# Mutating an antibody Fv against excisionase

The target is a bacterial excisionase: MTITYVKLGWVKAKIIEQHKGFTDDALNRMRQTGKIVEGVHWKKVRGVVVYNYEKLDEYFDNDGIAA

The starting Fv, with each chain numbered sequentially: VH: EVQLVQSGAEVKKPGESLKISCKGSGYSFIHGVLHWVRQAPGQRLEWMGSIILLIGKPAYNQKFKDRFVFSLDTSVSTAYLQISSLKAEDTAVYYCARSLPFDLVYWGQGTTVTVSS VL: DIQMTQSPSSVSASVGDRVTITCSASQGIGKFLNWYQQKPGKAPKLLIYHASSLQSGVPSRFSGSGSGTDFTLTISSLQPEDFATYYCQYENINDQTFGGGTKLEIK

Predicted complex (target, then binder):
Amino acid sequence: MTITYVKLGWVKAKIIEQHKGFTDDALNRMRQTGKIVEGVHWKKVRGVVVYNYEKLDEYFDNDGIAA
Amino acid sequence: EVQLVQSGAEVKKPGESLKISCKGSGYSFIHGVLHWVRQAPGQRLEWMGSIILLIGKPAYNQKFKDRFVFSLDTSVSTAYLQISSLKAEDTAVYYCARSLPFDLVYWGQGTTVTVSS
Amino acid sequence: DIQMTQSPSSVSASVGDRVTITCSASQGIGKFLNWYQQKPGKAPKLLIYHASSLQSGVPSRFSGSGSGTDFTLTISSLQPEDFATYYCQYENINDQTFGGGTKLEIK
């Protein structure tokens, strides 16, 4: 059985909200306070903020943080 | 339960060095930002700087760019504040505080440092 | 770079009183403002985050308001355990400036 996984990669906040439920406002607060890391979880491309879906998934799916 | 436990009180003479530890438990140590804050007797809280736990990148308040070094040992879930060439004005309580996603903040109990002749 | 100015520096009040503490930022900071309570010999305790959001476990008599440059912490009916020093804090990765504090004392 062959399983093909689709990586979403660098996406805009709307995709993160649709898949993870974090609003754009919540993501912005995390960026501004440094709780998600520039160059790892997010970056700017020509002034547009994009998020690494897989890195955010890994970061928030690790244990230890109460929802 | 998320906890930050700091090393015990220190009494030092001017010119000496010290290293305060801040050990985290109850969750993954590499999440969030760890801040160092000091409070001299009778004074306001004073932010010294931070370290991004995932990548070990420190950022210092300009006032604390000299003599103060932040570091990590992730293998034992511990952050360190090293102070060299201690001065009398370094007498204070030193706190570590951890800011996590979803607006969670946890503080260590504080480490009292007394610098006197 | 951002300066946080708290007012008043101290206030004397009785149990049951309503107390209002203000905090002003030298520049607009949106809602990136926290309120802390500190009792002698203890670490600060977060009361309000993002200007107006009540931290879990904090009594509802505490409330925060404001955006931009002007912020207010209100305690609607003082209890004996509320006598402490209160700090506002700008929260940004590059700047975590605290206000000068407001000492709330029993009259």

Every structure and outcome here is a computed prediction rather than a laboratory measurement.

## Step 1: heavy-chain L100F and light-chain I93R

Predicted affinity falls with heavy-chain L100F and light-chain I93R. In CDR-H3, L100 only grazes target K35, while the larger F100 rests on target Y59. R93 keeps isoleucine's contacts with target Q32, T33 and G34. Hydrogen bonds rearrange elsewhere, some gained and some lost, leaving the cause unclear.

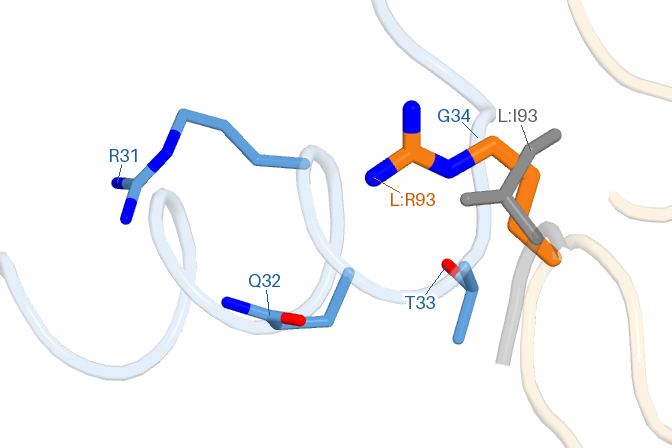
Light-chain I93R beside target Q32, T33 and G34, with the old side chain gray, the new one orange and the target blue. Each close-up shows one of several predicted models, with close polar atoms joined by dashes; only those that persist from model to model count as bonds in the text.

## Step 2: heavy-chain I52F and P101F

Heavy-chain I52F and P101F lower predicted affinity sharply, and the complex cannot be modelled reliably. In the parent, I52 lies against target V37, and P101 against target K35, Y59 and F60. The rings may be too bulky, or CDR-H3 may need proline's rigidity.

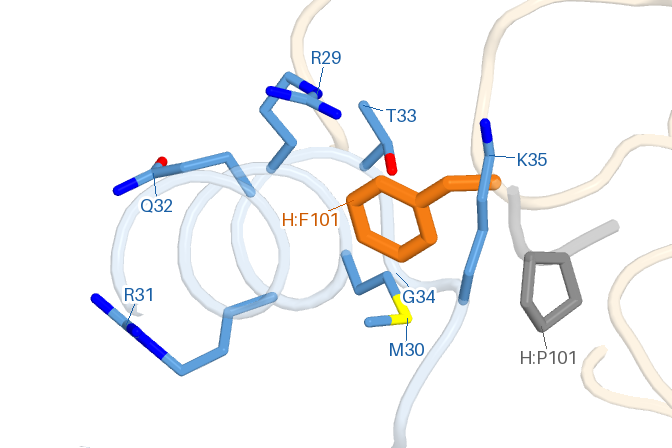
Heavy-chain P101F, overlaid on the parent's pose, near target R29 through K35.

## Step 3: heavy-chain F102L and light-chain I93R

With heavy-chain F102L and light-chain I93R, predicted affinity is essentially unchanged, so the parent stays. L102 still touches target F22 but trades F60 for I65 and A66. R93 again preserves the hydrogen bond to target Q32, which joins two backbones and so needs no particular side chain.

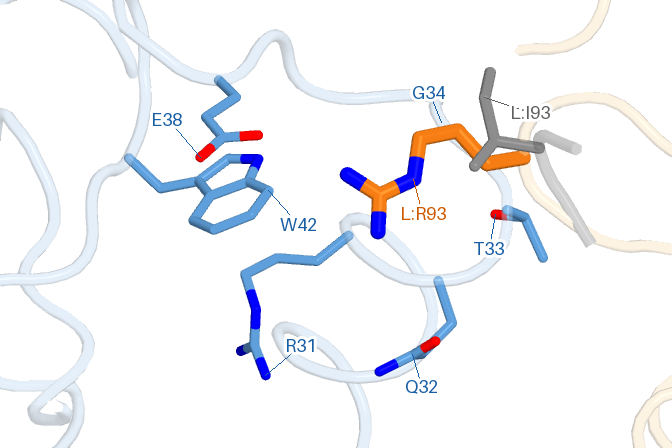
Light-chain I93R with target R31 through G34, E38 and W42.

## Step 4: heavy-chain G32P and L100W

Predicted affinity is much lower after heavy-chain G32P and L100W, and no dependable binding mode emerges. The parent's G32 hydrogen-bonds to target Y59 through its backbone, which proline would constrain and strip of its amide hydrogen. Tryptophan may also crowd the space beside target K35.

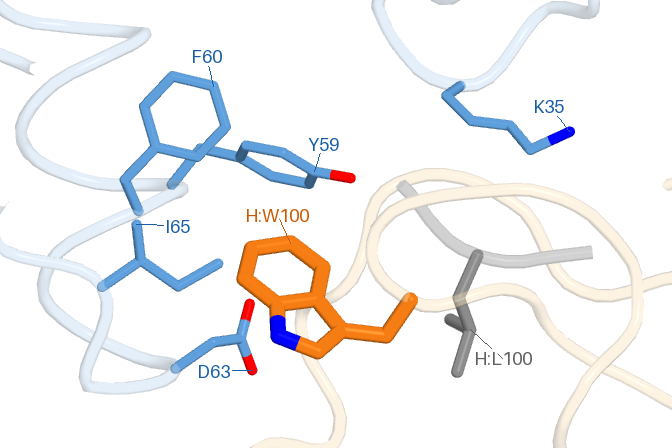
Heavy-chain L100W among target K35, Y59, F60, D63 and I65.

## Step 5: heavy-chain Y27L and G32S

Heavy-chain Y27L and G32S give lower predicted affinity. L27 exchanges tyrosine's packing on target G64 for a backbone hydrogen bond to D63, while S32 loses glycine's bond to target Y59. Heavy-chain L54 and I55 also leave target V37, so a shift in CDR-H1 may cost hydrophobic contact in CDR-H2.

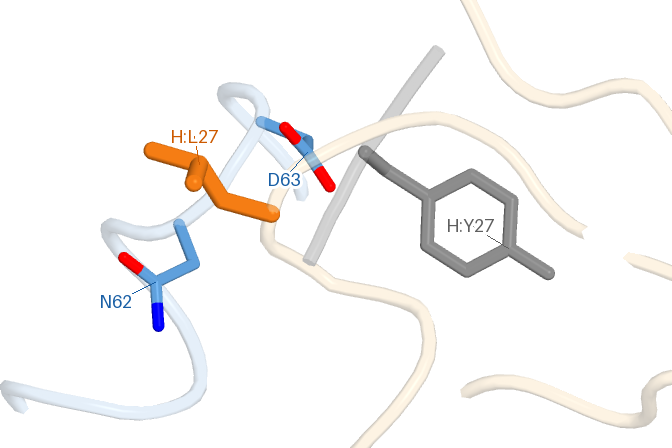
Heavy-chain Y27L near target N62 and D63, with the parent overlaid on the new pose.

## Step 6: heavy-chain I55F and L100Y

Combining heavy-chain I55F and L100Y makes predicted affinity fall steeply, leaving the binder's placement uncertain. Both put rings in place of aliphatic side chains, one against target V37 and the other near K35. Either could be a poor fit.

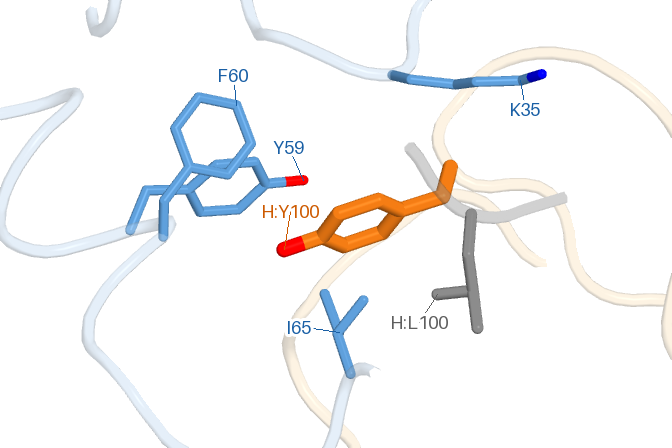
Heavy-chain L100Y, superimposed on the parent's pose, with target K35, Y59, F60 and I65.

## Step 7: heavy-chain H31Y and light-chain N92H

Predicted affinity rises with heavy-chain H31Y and light-chain N92H. H31 packs against target Y59, whereas the longer Y31 also reaches F60 and D63. N92 hydrogen-bonds to the backbone of target Q32, and H92 both bonds to and packs against that residue. Broader contact at either site could explain the gain. This variant becomes the parent.

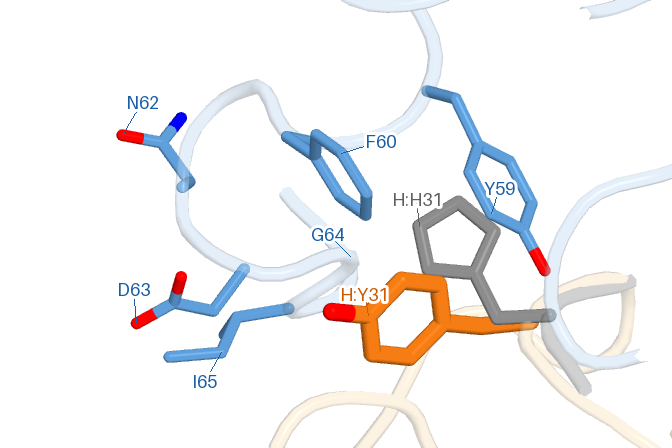
Heavy-chain H31Y with target Y59, F60 and N62 through I65.

## Step 8: heavy-chain S28V and L100Y

After heavy-chain S28V and L100Y, predicted affinity is lower. Both old residues make only glancing contact. V28 now engages target N62 and G64, and Y100 packs and hydrogen-bonds around target Y59 and G64. Heavy-chain D103, however, loses its salt bridge to target R29, hinting that the new contacts displace CDR-H3.

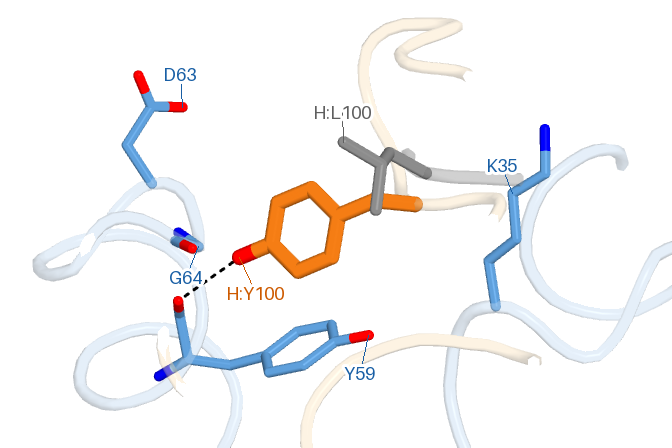
Heavy-chain L100Y beside target K35, Y59, D63 and G64.

## Step 9: heavy-chain I52N and L104R

Heavy-chain I52N and L104R raise predicted affinity. I52 by now only brushes target V37, whereas N52 hydrogen-bonds to the backbone of target G34. L104 has no lasting contact, but the long, positive R104 forms a salt bridge with target D63. Each gives an underused position a polar partner, and both are carried forward.

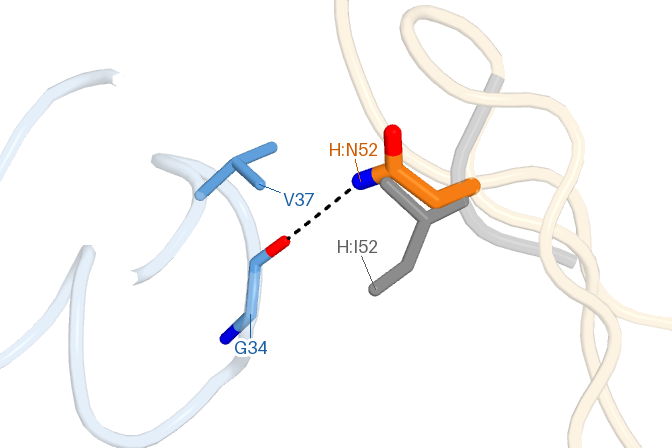
Heavy-chain I52N beside target G34 and V37.

## Step 10: light-chain F32T and E91M

Light-chain F32T and E91M bring a large fall in predicted affinity, with no trustworthy model of the complex. The parent's F32 covers target R29, Q32 and T33, a surface probably too broad for threonine. Uncharged methionine cannot reproduce E91's salt bridge to target K35.

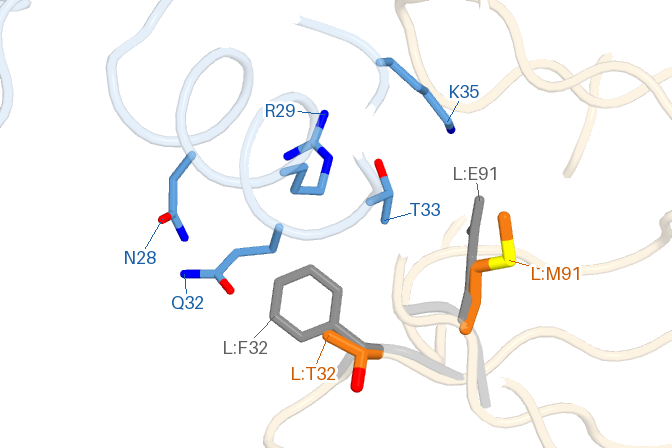
Light-chain F32T and E91M, overlaid on the parent's pose, with target N28, R29, Q32, T33 and K35.

## Step 11: heavy-chain Y31E and F102M

Predicted affinity falls when heavy-chain Y31E joins F102M. E31 retains target Y59 but lets go of F60, D63 and G64, and its negative charge may suit this acidic neighborhood poorly. M102 keeps target F22 and M30 but also loses F60.

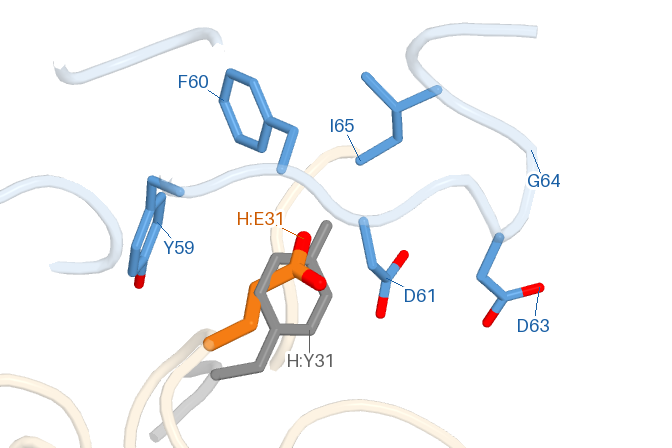
Heavy-chain Y31E with target Y59 through D61 and D63 through I65.

## Step 12: heavy-chain Y27R and P101Y

The pairing of heavy-chain Y27R and P101Y has lower predicted affinity. R27 gives up most of tyrosine's contact with target G64 and I65. Y101 gains packing on target Y59 and a hydrogen bond to the F60 backbone, but loses proline's contact with K35. CDR-H1 loosens elsewhere too, which may outweigh the gains.

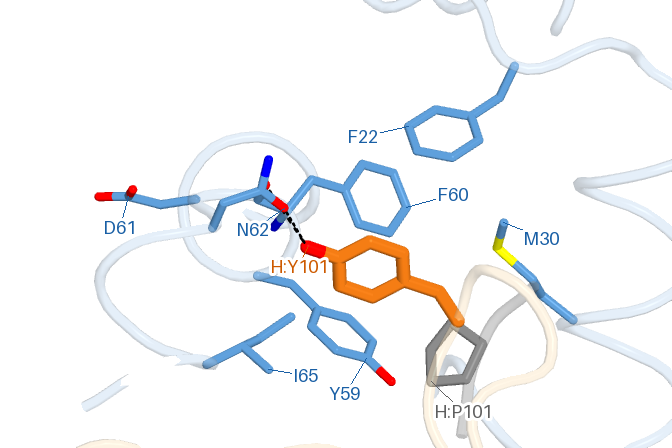
Heavy-chain P101Y among target F22, M30, Y59 through N62 and I65.

## Step 13: heavy-chain P101E and light-chain I93H

Predicted affinity falls heavily with heavy-chain P101E and light-chain I93H. E101 hydrogen-bonds to target Y59 but abandons proline's packing on M30, K35 and F60. H93 keeps isoleucine's contacts, so the likelier cause is placing a charge at the largely hydrophobic site that proline fills.

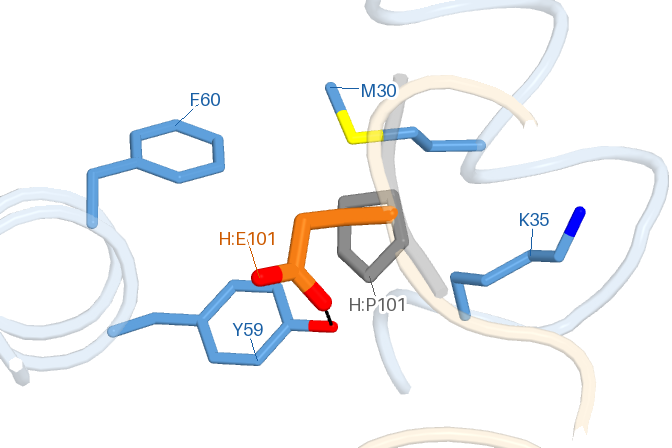
Heavy-chain P101E with target M30, K35, Y59 and F60.

## Step 14: heavy-chain Y27S and G32K

With heavy-chain Y27S and G32K, predicted affinity is far lower. The small S27 loses target G64 and I65 and merely skims N62. K32 leans on target Y59 without glycine's backbone hydrogen bond. As with proline and serine, a side chain here may distort CDR-H1.

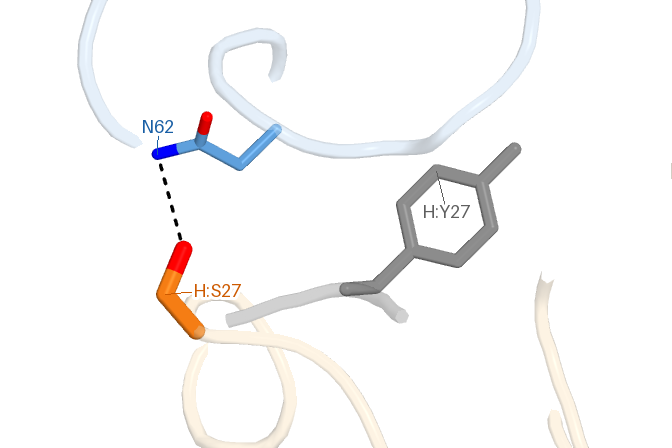
Heavy-chain Y27S near target N62, with the parent superimposed on the new pose.

## Step 15: heavy-chain Y31V and light-chain E91Y

Heavy-chain Y31V and light-chain E91Y lower predicted affinity greatly. V31 touches target Y59 and N62 but no longer reaches F60, D63 or G64. Y91 still packs against target T33, yet the salt bridge to K35 is gone. Together with step 10, this suggests that the glutamate's charge matters.

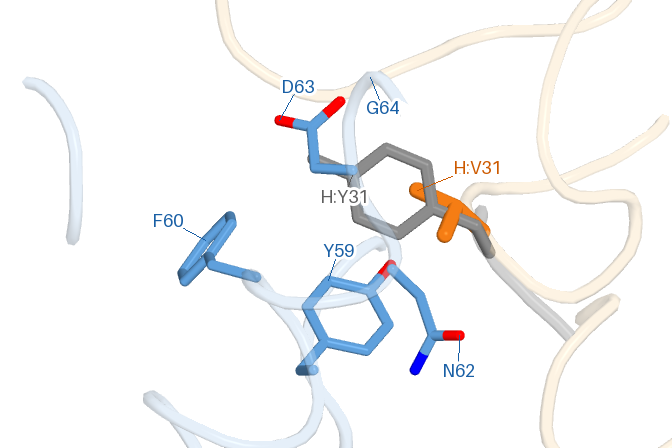
Heavy-chain Y31V with target Y59, F60 and N62 through G64.

## Step 16: heavy-chain D103G and light-chain Q96N

Predicted affinity is higher with heavy-chain D103G and light-chain Q96N. D103's salt bridge to target R29 disappears, and neither new residue contacts the target consistently, so their own contacts do not explain the gain. Glycine may let the loops settle differently: heavy-chain P101 gains target Y59 and heavy-chain L54 gains target V40, though some CDR-H1 contacts go. This variant is the new parent.

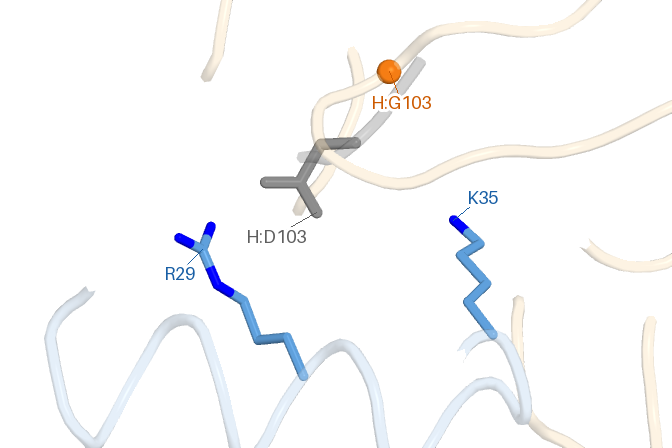
Heavy-chain D103G near target R29 and K35.

## Step 17: heavy-chain Y27W and L100F

Under heavy-chain Y27W and L100F, predicted affinity falls. Y27 has no persistent contact in this parent, and both new rings settle on target D63. The backbone hydrogen bond from L100 to target K35 is lost, as is heavy-chain L54's contact with target V40, and the new packing apparently does not compensate.

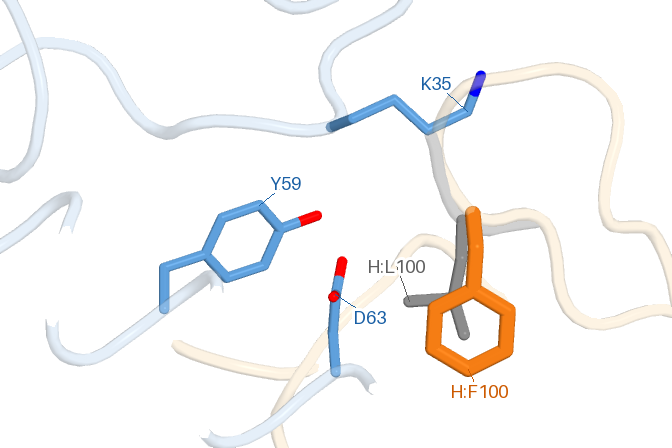
Heavy-chain L100F beside target K35, Y59 and D63.

## Step 18: heavy-chain L54K and L100F

Heavy-chain L54K and L100F leave predicted affinity much lower. L54 packs against target V37 and V40, while the charged K54 makes no stable contact, probably preferring solvent. F100 again loses the backbone bond to target K35 and only grazes its surroundings.

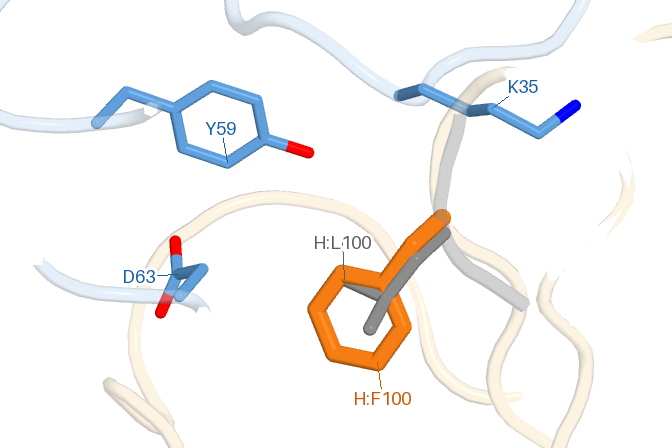
Heavy-chain L100F with target K35, Y59 and D63.

## The resulting design

The best design comes from step 16 and carries heavy-chain H31Y, I52N, D103G and L104R with light-chain N92H and Q96N. Its predicted affinity is far higher than the starting Fv's, and its interface is modelled with confidence. The mutations arrived in pairs, so none can be credited alone.

Its sequence is: VH: EVQLVQSGAEVKKPGESLKISCKGSGYSFIYGVLHWVRQAPGQRLEWMGSINLLIGKPAYNQKFKDRFVFSLDTSVSTAYLQISSLKAEDTAVYYCARSLPFGRVYWGQGTTVTVSS VL: DIQMTQSPSSVSASVGDRVTITCSASQGIGKFLNWYQQKPGKAPKLLIYHASSLQSGVPSRFSGSGSGTDFTLTISSLQPEDFATYYCQYEHINDNTFGGGTKLEIK

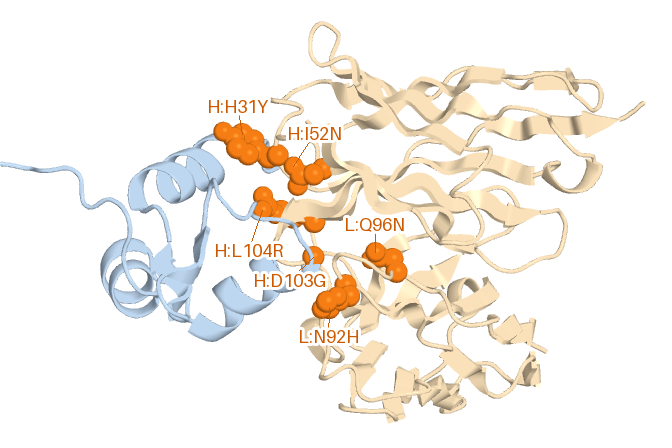
The final complex, with the target pale blue, the binder pale orange and the mutated side chains as orange spheres.

## What excisionase wants from a binder

The predictions favor hydrophobic packing around target F22, M30, Y59 and F60, supplied by heavy-chain P101, F102 and Y31, with leucine apparently tolerated at 102. Aliphatic heavy-chain L54 and I55 suit the target's V37 and V40 patch. Light-chain F32, H50, H92 and I93 cover the target from R29 to G34, and position 93 appears permissive.

Among polar contacts, the models favor an acid at light-chain 91 for target K35, an arginine at heavy-chain 104 for target D63, and an asparagine at heavy-chain 52 for the target G34 backbone. Heavy-chain S99 and the L100 backbone also hydrogen-bond to target K35, whereas a salt bridge to target R29 appears dispensable.

The predictions argue against aromatic rings at heavy-chain 100, charge at heavy-chain 54, and replacing heavy-chain Y27, Y31, G32 or P101 or light-chain E91. Every such variant has lower predicted affinity than its parent, though always with a second mutation present.